# Reading an antibody interface on a TIGR02391 family protein

Target, a TIGR02391 family protein from Actinomycetes: MVQGVGKIDPIANWASITDPKPVVEPDNVLGACDQILGRLEAMVAKAEAEAISLVGVEGMHPVVWGAAGRLWRDGHFRHAVAAAAESLVAALKARTGRNDVAETALWQEVFSERAPAPGKPRLRWPGPSNDREVKTMNDGLRQFAPGVQMTIRNSAAHGTAELEEQAALERLAALSLLASWVDDCELAMAPPADGVSP

Starting antibody Fv: VH: EVQLQQSGPELVQPGASVKISCKTSGYFPNDPNVHWVKQSHGKSLEWIGGIKGFFGTTSYKQSFKDKATLTVDKSSSTAYMELNSLTSEDSAVYYCATFRGLYWGQGTLVTVSA VL: DILLTQSPAILSVSPGERVSFSCRASQSVGSNLHWFQQRINGSPRLLIEYASNLVSGIPSRFSGSGSGTDFTLTINSVESEDIADYYCQQRRSNPITFGSGTKLEIK

Co-folded model of the target and the binder:
Amino acid sequence: MVQGVGKIDPIANWASITDPKPVVEPDNVLGACDQILGRLEAMVAKAEAEAISLVGVEGMHPVVWGAAGRLWRDGHFRHAVAAAAESLVAALKARTGRNDVAETALWQEVFSERAPAPGKPRLRWPGPSNDREVKTMNDGLRQFAPGVQMTIRNSAAHGTAELEEQAALERLAALSLLASWVDDCELAMAPPADGVSP
Amino acid sequence: EVQLQQSGPELVQPGASVKISCKTSGYFPNDPNVHWVKQSHGKSLEWIGGIKGFFGTTSYKQSFKDKATLTVDKSSSTAYMELNSLTSEDSAVYYCATFRGLYWGQGTLVTVSA
Amino acid sequence: DILLTQSPAILSVSPGERVSFSCRASQSVGSNLHWFQQRINGSPRLLIEYASNLVSGIPSRFSGSGSGTDFTLTINSVESEDIADYYCQQRRSNPITFGSGTKLEIK
Repeated sequence: MVQGVGKIDPIANWASITDPKPVVEPDNVLGACDQILGRLEAMVAKAEAEAISLVGVEGMHPVVWGAAGRLWRDGHFRHAVAAAAESLVAALKARTGRNDVAETALWQEVFSERAPAPGKPRLRWPGPSNDREVKTMNDGLRQFAPGVQMTIRNSAAHGTAELEEQAALERLAALSLLASWVDDCELAMAPPADGVSP
Repeated sequence: EVQLQQSGPELVQPGASVKISCKTSGYFPNDPNVHWVKQSHGKSLEWIGGIKGFFGTTSYKQSFKDKATLTVDKSSSTAYMELNSLTSEDSAVYYCATFRGLYWGQGTLVTVSA
Repeated sequence: DILLTQSPAILSVSPGERVSFSCRASQSVGSNLHWFQQRINGSPRLLIEYASNLVSGIPSRFSGSGSGTDFTLTINSVESEDIADYYCQQRRSNPITFGSGTKLEIK
């Protein structure tokens, strides 16, 4: 306040007024600019982090993240992978109504080239079986699904070694991809055995 | 024979919500993967989103993300779409369909009165 | 978003003529391009899936061809019941998109 109720007399304080000091303290102005710049930088970093988080581990398929999430946040990465893998095979059992075969064998059976039979449903990529893309997905899933069970699920359940966060993320991503592709598949069932049942 | 039966026409006021049902029946697996499509009068088909019936996993076209909510009741094999905050631009026929488009509902006319 | 451009907007032909519908994608969809018929006041009806696979129950006069970005639906001998709008659809990537349609008129 360079003007006011007589605290500053312009003539008596001419030297103070004419010194190379701005109307507003320059350190205060620079400080305010620095604070504004810092807040803008923090807002950009937060927006970028939130965008990454929306695509990151919490964005994985619900079957995977629903089982893994609490363990992951608590830093129990191997157990998070094991829980996710177990959740996925449990979902397969529920979807197919099959609890009568070993888990790897179930993955092999559902993606088998054999036609569905009573009590033996199949999973199939949607579309005509003679389409190249459809055939590629069915052939690929027939190998990938049992492979995930054998490598990721079984090793996570039986291993005792700690699992680093990055390695666990890679395993959750593979499980999430399998879950998503299984979710995309159609369940192919044989007609009821008598064909005329209600 | 697979059939998709939609709920009947809706006449609603601006700002209201509507919930359209799509019941699946016939020899179709218990995985009712359903897509929803909008068709404004005299216009092309516009995909709203889809829901995979077994896990309830949803996907939406970005423009419908805050407009539509897709759900499924597995026990009744019925998919639902709720449209909120209706405006005259939401007046259209809405279809449900199976993922591949082999089967379509009969359509539900939604009219939002000015 | 993958834009599907259908041409022409209107086809007017006599019964028995061969007619072709064009659909061009703004980027490759491989074979993941599908054709629908919609009669007046009707729901869409799938004719061809994955570019060239005739759906069970669809008359053999309908056929589809193409891959990548250029696709064609053909009716080799148009009948009066074919009066409808025809749409292409891609399912290669979300959002799923439809073409603007081609209306078939029969004299």

The site includes a helical face bearing target Val63, Ala91, Arg95 and Asp183, and a stretch from Pro126 to Val134. Each chain is numbered sequentially, and binder residues are marked VH or VL. All structures and binding changes here are computed, and none has been checked by measurement. Each round makes swaps in the parent, the best design so far.

## Around the Pro126–Pro128 loop

Problem: VH Phe99 rests on target Pro126, and VL Asn53 on Pro128. Do VH Phe99→Met and VL Asn53→Asp make binding tighter or looser?

Solution: Far looser, by prediction, with no reliable pose. Losing an aromatic ring against proline could hurt, as could placing an acid near target Asp131, but the effects cannot be separated.

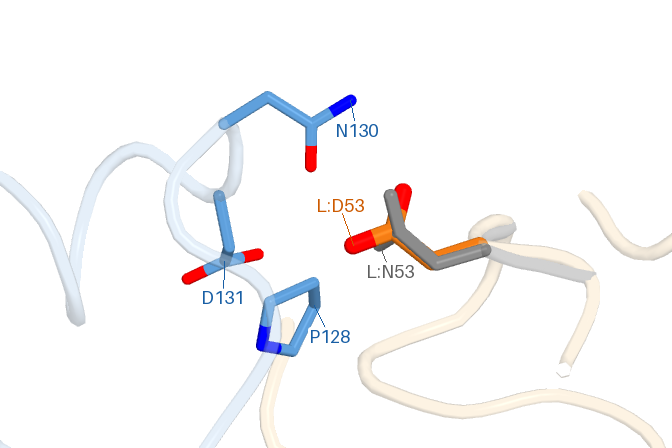
VL Asn53→Asp is overlaid on the parent's pose by target Pro128, Asn130 and Asp131, with the old side chain gray, the new orange and the target blue. Only one of the repeated predictions is pictured each time, with dashes for its possible hydrogen bonds; the discussion ignores those that don't recur across predictions.

Problem: VL Glu49, a framework residue, lies against target Pro128. Is there any benefit from VL Glu49→Asp?

Solution: None; it is a predicted liability. Asp keeps the charge but is one carbon shorter and makes no steady contact, so reach probably matters. The pose shifts, and VH Arg100 leaves target Pro126 and Gly127.

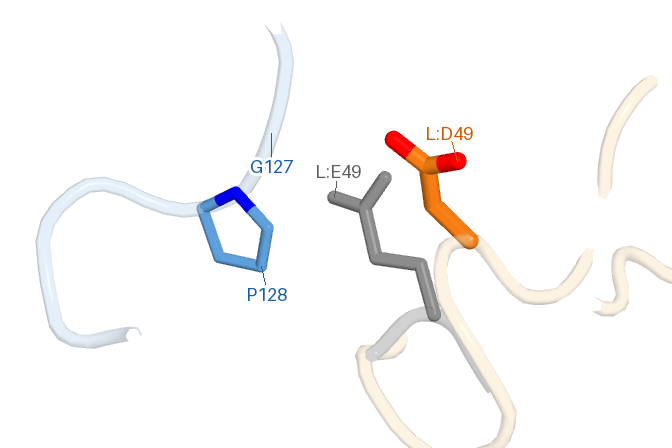
VL Glu49→Asp is shown beside target Gly127 and Pro128.

## Arg95, Asp131 and their surroundings

Problem: VH Asp31 forms a salt bridge with target Arg95, and VH Phe55 nestles among His61, Val63, Ala91 and Asp183. VH Phe99 and VL Asn53 cover the loop prolines. Do VH Asp31→Tyr, Phe55→Leu and Phe99→Leu, with VL Asn53→Arg, damage the interface?

Solution: Yes, predicted binding suffers greatly, and no dependable pose emerges. A salt bridge and two aromatic contacts are disturbed together, so no single swap can be blamed.

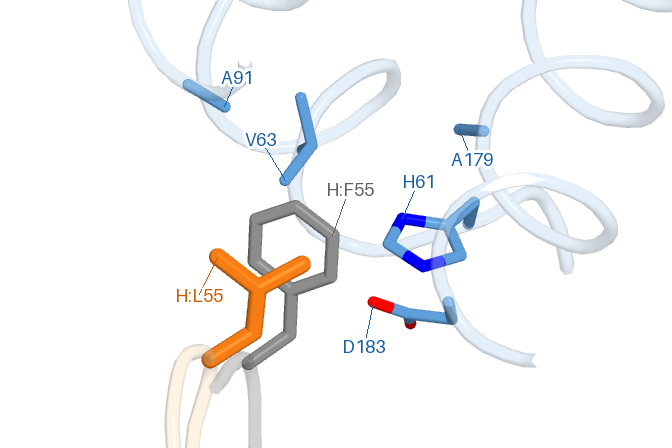
VH Phe55→Leu is shown among target His61, Val63, Ala91 and Asp183.

Problem: VH Asp31 pairs with target Arg95, while VL Ser31 hydrogen-bonds to target Asp131. Which way do VH Asp31→Asn and VL Ser31→Asp push binding?

Solution: Sharply downward in the prediction, leaving the pose uncertain. Neutral Asn cannot form a salt bridge, and the new Asp may repel target Asp131.

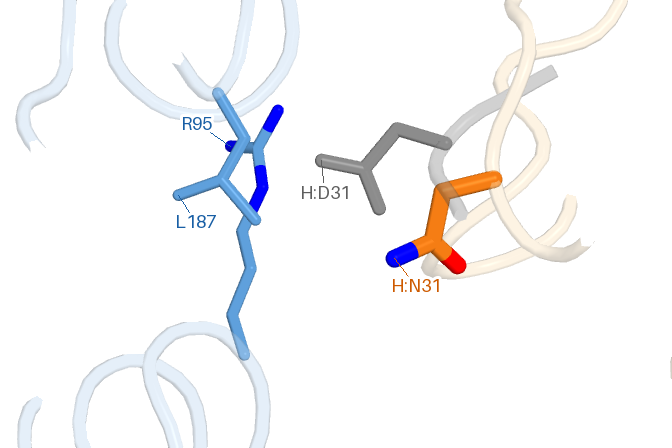
VH Asp31→Asn is overlaid on the parent's pose near target Arg95 and Leu187.

Problem: VH Phe28 has no steady contact, and VL Ser31 bonds to target Asp131. What do VH Phe28→Pro and VL Ser31→Arg do to binding?

Solution: They strengthen predicted binding, and both enter the parent. VL Arg31 forms a salt bridge with target Asp131, lies along Arg132 and Glu133, and makes a backbone hydrogen bond with Glu133. VH Pro28 only grazes target Leu187 and Met189. The pair wins despite the like charge of target Arg132 and the loss of VL Arg92's bridge to Glu133. Charge matching is a plausible reason, though neither swap is tested alone.

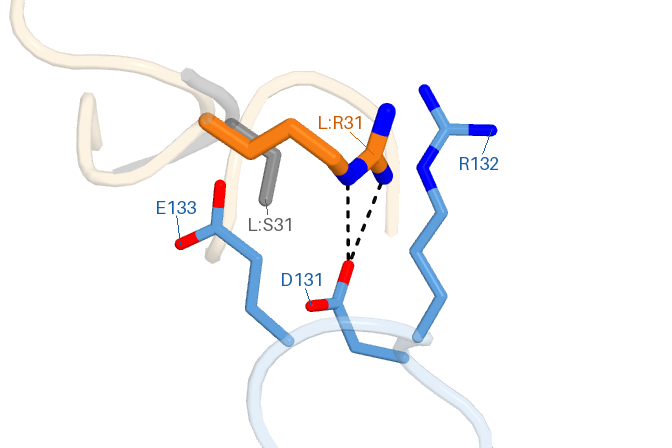
VL Ser31→Arg is shown with target Asp131, Arg132 and Glu133.

Problem: In this parent, VL Asn53 touches target Pro128 and hydrogen-bonds to Asp131. Should VL Asn53→His be a priority?

Solution: Yes, predicted binding rises, and the swap is kept. His retains both contacts, and adds packing on target Asn130 and Asp131 and a hydrogen bond to Asn130. Its ring probably suits this loop by combining a flat surface with polar nitrogens.

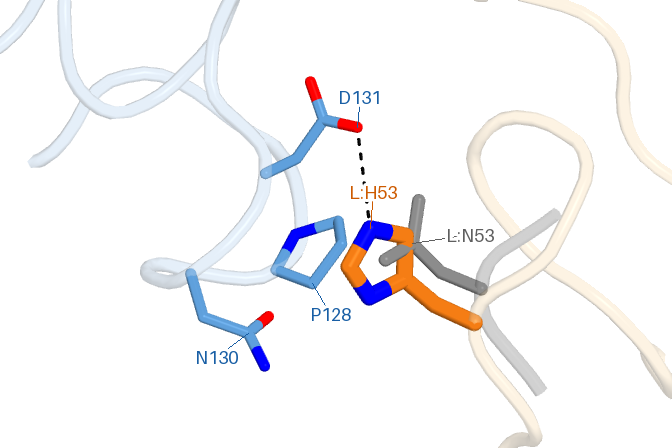
VL Asn53→His is shown with target Pro128, Asn130 and Asp131.

## The helical face

Problem: VH Asp31 bridges to target Arg95, and VH Thr57 touches Pro62 and hydrogen-bonds to Asp183. Is binding tighter or looser with VH Asp31→Ile and Thr57→Tyr?

Solution: Looser, the model predicts. VH Ile31 finds no steady partner, and Tyr57 keeps only the contact with target Pro62. The two lost polar links likely explain the decline.

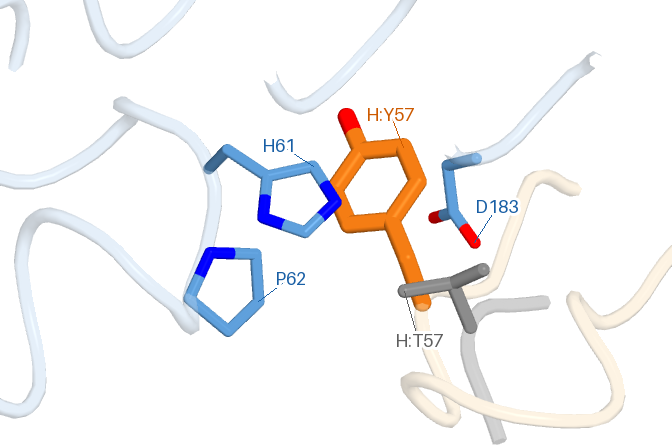
VH Thr57→Tyr is shown near target His61, Pro62 and Asp183.

Problem: VH Phe55 occupies the pocket by target Val63, while VH Arg100 lies on Pro126 and Gly127 and pairs with Glu186. Any benefit from VH Phe55→Tyr and Arg100→Lys?

Solution: No, they are a large predicted liability. VH Tyr55 holds target Val63 and Ala91 but loses His61 and Asp183. VH Lys100 keeps the salt bridge but leaves the loop, and VL Arg31 and Tyr50 also lose contacts. The pocket may lack room for a hydroxyl, and charge alone may not replace arginine's flat end.

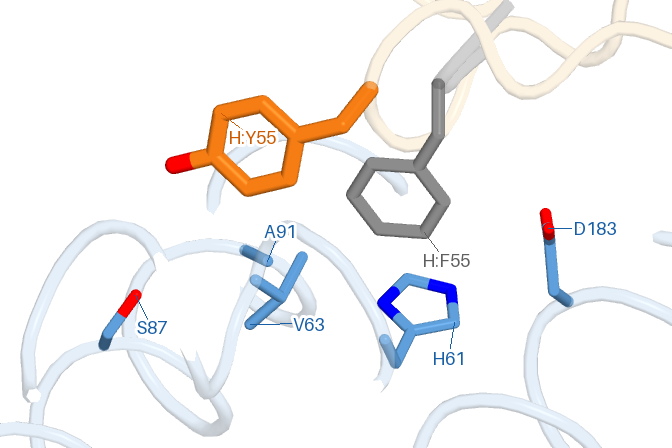
VH Phe55→Tyr is shown among target His61, Val63, Ala91 and Asp183.

Problem: VH Pro28 and Pro29 touch target Met189, VH Lys52 bridges to Asp184, and VH Thr57 bonds to Asp183. Do VH Pro28→Tyr, Pro29→Ile, Lys52→Glu and Thr57→Ile harm the interface?

Solution: Yes, severely by prediction, and the model cannot place the binder with confidence. Reversing a charge beside two target aspartates is one suspect; removing the threonine hydroxyl or two loop-stiffening prolines could also contribute.

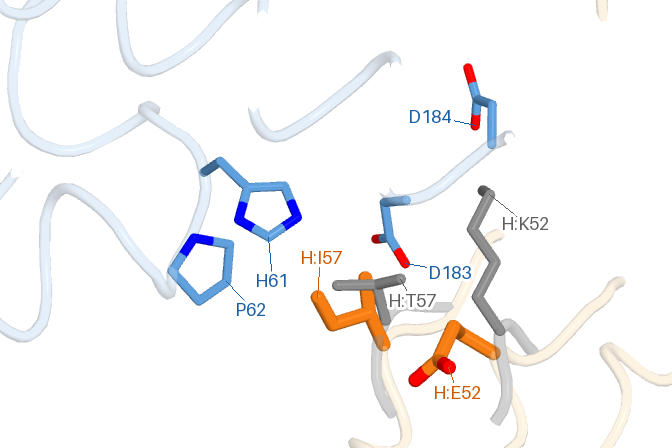
VH Lys52→Glu and Thr57→Ile are overlaid on the parent's pose near target Pro62, Asp183 and Asp184.

Problem: VH Tyr27 rests on target Pro191 and Pro192, and VH Phe55 sits in its pocket. In which direction do VH Tyr27→His and Phe55→Lys move binding?

Solution: Steeply downward, as modelled, without a trustworthy pose. Burying lysine against target Val63 and Ala91 is probably costly, although VH His27 may share the blame.

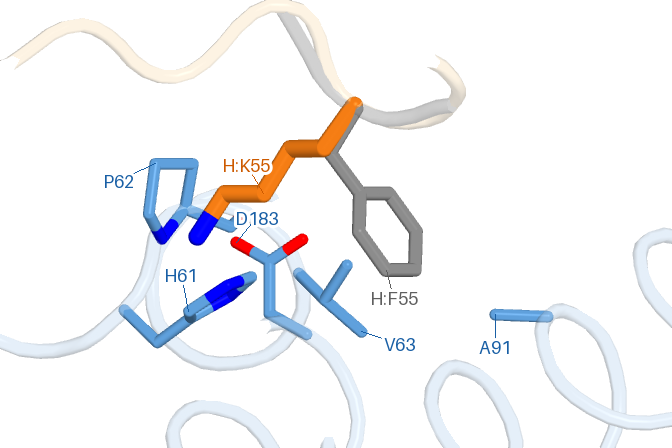
VH Phe55→Lys is overlaid on the parent's pose among target His61, Val63, Ala91 and Asp183.

## Across both halves of the site

Problem: VL Gly30 just brushes target Glu133, while VH Val34, VH Gly101 and VL Asn94 make no steady contact. What do VH Val34→Met and Gly101→Ser, with VL Gly30→Thr and Asn94→Tyr, do to binding?

Solution: They strengthen it in the prediction, and all four carry forward. VL Thr30 hydrogen-bonds to target Glu133, and the unchanged VH Asn30 gains a bond to the Leu187 backbone. The other three new residues still lack steady contacts. The added bonds may explain the gain, but indirect effects on loop shape remain possible.

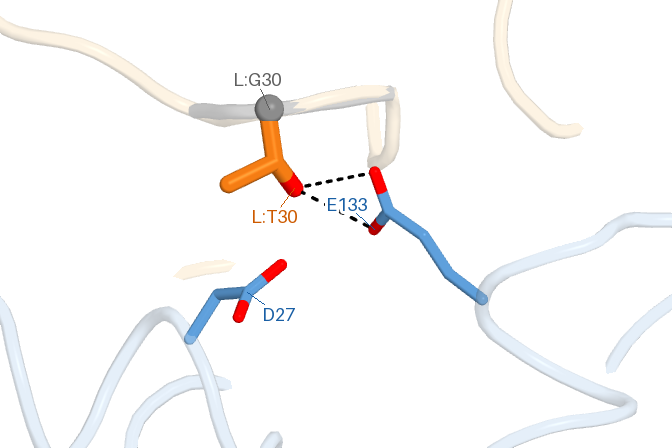
VL Gly30→Thr is shown near target Asp27 and Glu133, with the old binder overlaid on the new pose.

Problem: VH Phe54 lies on target Ala94 and Arg95, beside VH Phe55 in its pocket. VH Pro28 and VL Arg91 now have no steady partner. Do VH Pro28→Phe, Phe54→His and Phe55→Arg, with VL Arg91→Phe, deserve priority?

Solution: No, predicted binding falls far, and no convincing pose is found. Making both phenylalanine positions polar likely undermines their hydrophobic packing, though the other swaps may matter.

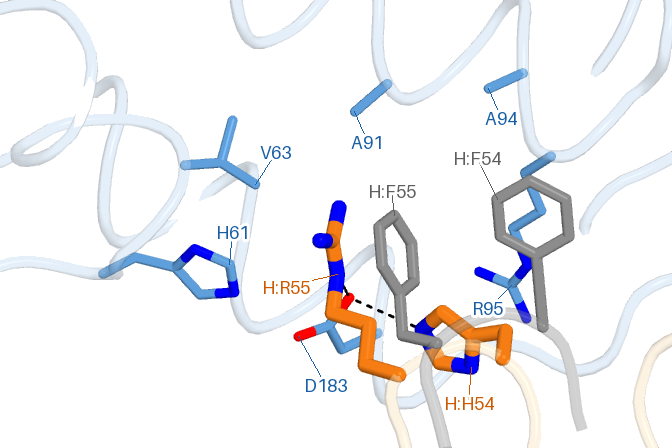
VH Phe55→Arg and Phe54→His are shown with target Val63, Ala91, Ala94 and Arg95.

Problem: VH Phe54 and Phe55 cover the helical face, VL Arg31 grips target Asp131 through Glu133, and VL Arg92 has no steady contact. Do VH Phe54→Trp and Phe55→Leu, with VL Arg31→Lys and Arg92→His, tighten or loosen binding?

Solution: They are predicted to loosen it greatly, and the pose shifts. VH Trp54 reaches target Ala91, Arg95, Val182 and Asp183, but VH Leu55 retains only Val63. VL Lys31 loses its hold, and VL His92 merely skims target Gly4 and Val5. Preserving hydrophobicity and charge seems insufficient when shapes change.

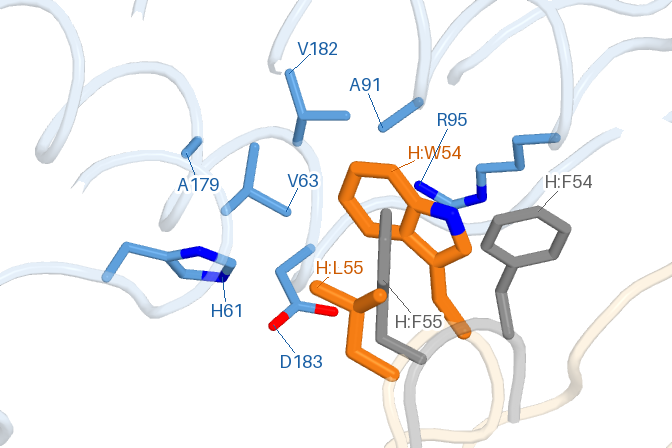
VH Phe54→Trp and Phe55→Leu are shown with target Val63, Ala91, Arg95, Val182 and Asp183.

Problem: VH Asn33 bonds to the backbone of target Asp183, and VL His53 to Asn130 and Asp131. VL Arg91 and Ser93 lack steady contacts. Is anything gained from VH Asn33→Arg with VL His53→Ser, Arg91→Asn and Ser93→Ile?

Solution: No, the predicted loss is large. VH Arg33 keeps the backbone bond and adds a salt bridge to target Asp183, but comes close to the positive Arg95. VL Ser53 only grazes target Pro128, and VL Asn91 and Ile93 find no steady partner. The shifted pose restores salt bridges from VH Asp31 and VL Arg92, but these apparently cannot offset the contacts lost by VL positions 30 and 53 and VH Asn30 and Phe99.

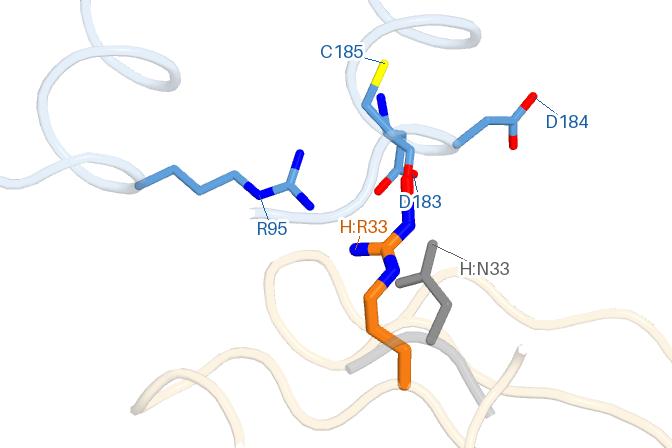
VH Asn33→Arg is shown near target Arg95, Asp183 and Asp184.

Problem: VH Phe99 rests on target Pro126, and VH Arg100 spans Pro126, Gly127 and Glu186. VL Ser93 and Tyr94 make no steady contact. Do VH Phe99→Tyr and Arg100→Gln, with VL Ser93→Arg and Tyr94→Phe, damage the interface?

Solution: Yes, predicted binding suffers badly, and the pose is unresolved. Neutral Gln cannot form the salt bridge to target Glu186, a plausible cause that is not isolated here.

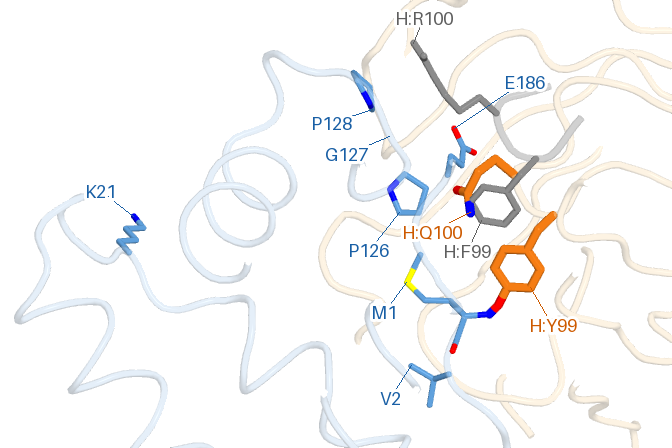
VH Arg100→Gln and Phe99→Tyr are shown with target Pro126, Gly127, Pro128 and Glu186.

## What this target wants

The best design comes from round 11: VH: EVQLQQSGPELVQPGASVKISCKTSGYPPNDPNMHWVKQSHGKSLEWIGGIKGFFGTTSYKQSFKDKATLTVDKSSSTAYMELNSLTSEDSAVYYCATFRSLYWGQGTLVTVSA VL: DILLTQSPAILSVSPGERVSFSCRASQSVTRNLHWFQQRINGSPRLLIEYASHLVSGIPSRFSGSGSGTDFTLTINSVESEDIADYYCQQRRSYPITFGSGTKLEIK

It carries VH Phe28→Pro, Val34→Met and Gly101→Ser, with VL Gly30→Thr, Ser31→Arg, Asn53→His and Asn94→Tyr. Its predicted binding is far better than the start's, and its interface is modelled with confidence.

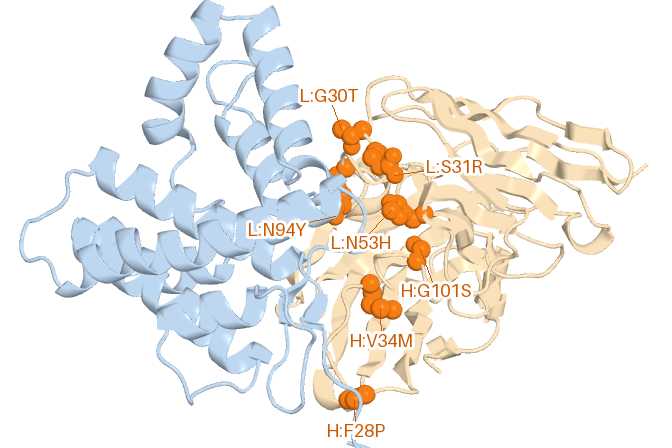
The whole final complex shows the target in pale blue, the binder in pale orange and the side chains that differ from the start as orange spheres.

On the helical face, the predictions favor phenylalanines at VH 54 and 55, with positive VH Lys52 and the hydroxyl of VH Thr57 meeting target Asp184 and Asp183. VH Asn30 and Asn33 supply hydrogen bonds to the target backbone.

Along target Pro126 to Val134, they favor aromatic VH Phe99 and VL Tyr50, the reach of VL Glu49, and VH Arg100, which also pairs with Glu186. VL Thr30, Arg31 and His53 offer hydrogen-bond donors and positive charge to target Asn130, Asp131 and Glu133.

The predictions discourage acids facing target aspartates, replacing VH Phe55, stripping the acid from VH 31, and trading the contacting arginines for lysine. These warnings come from combined swaps and remain inferences. Only two effects are isolated: the predicted gain from histidine at VL 53 and the predicted cost of shortening VL Glu49.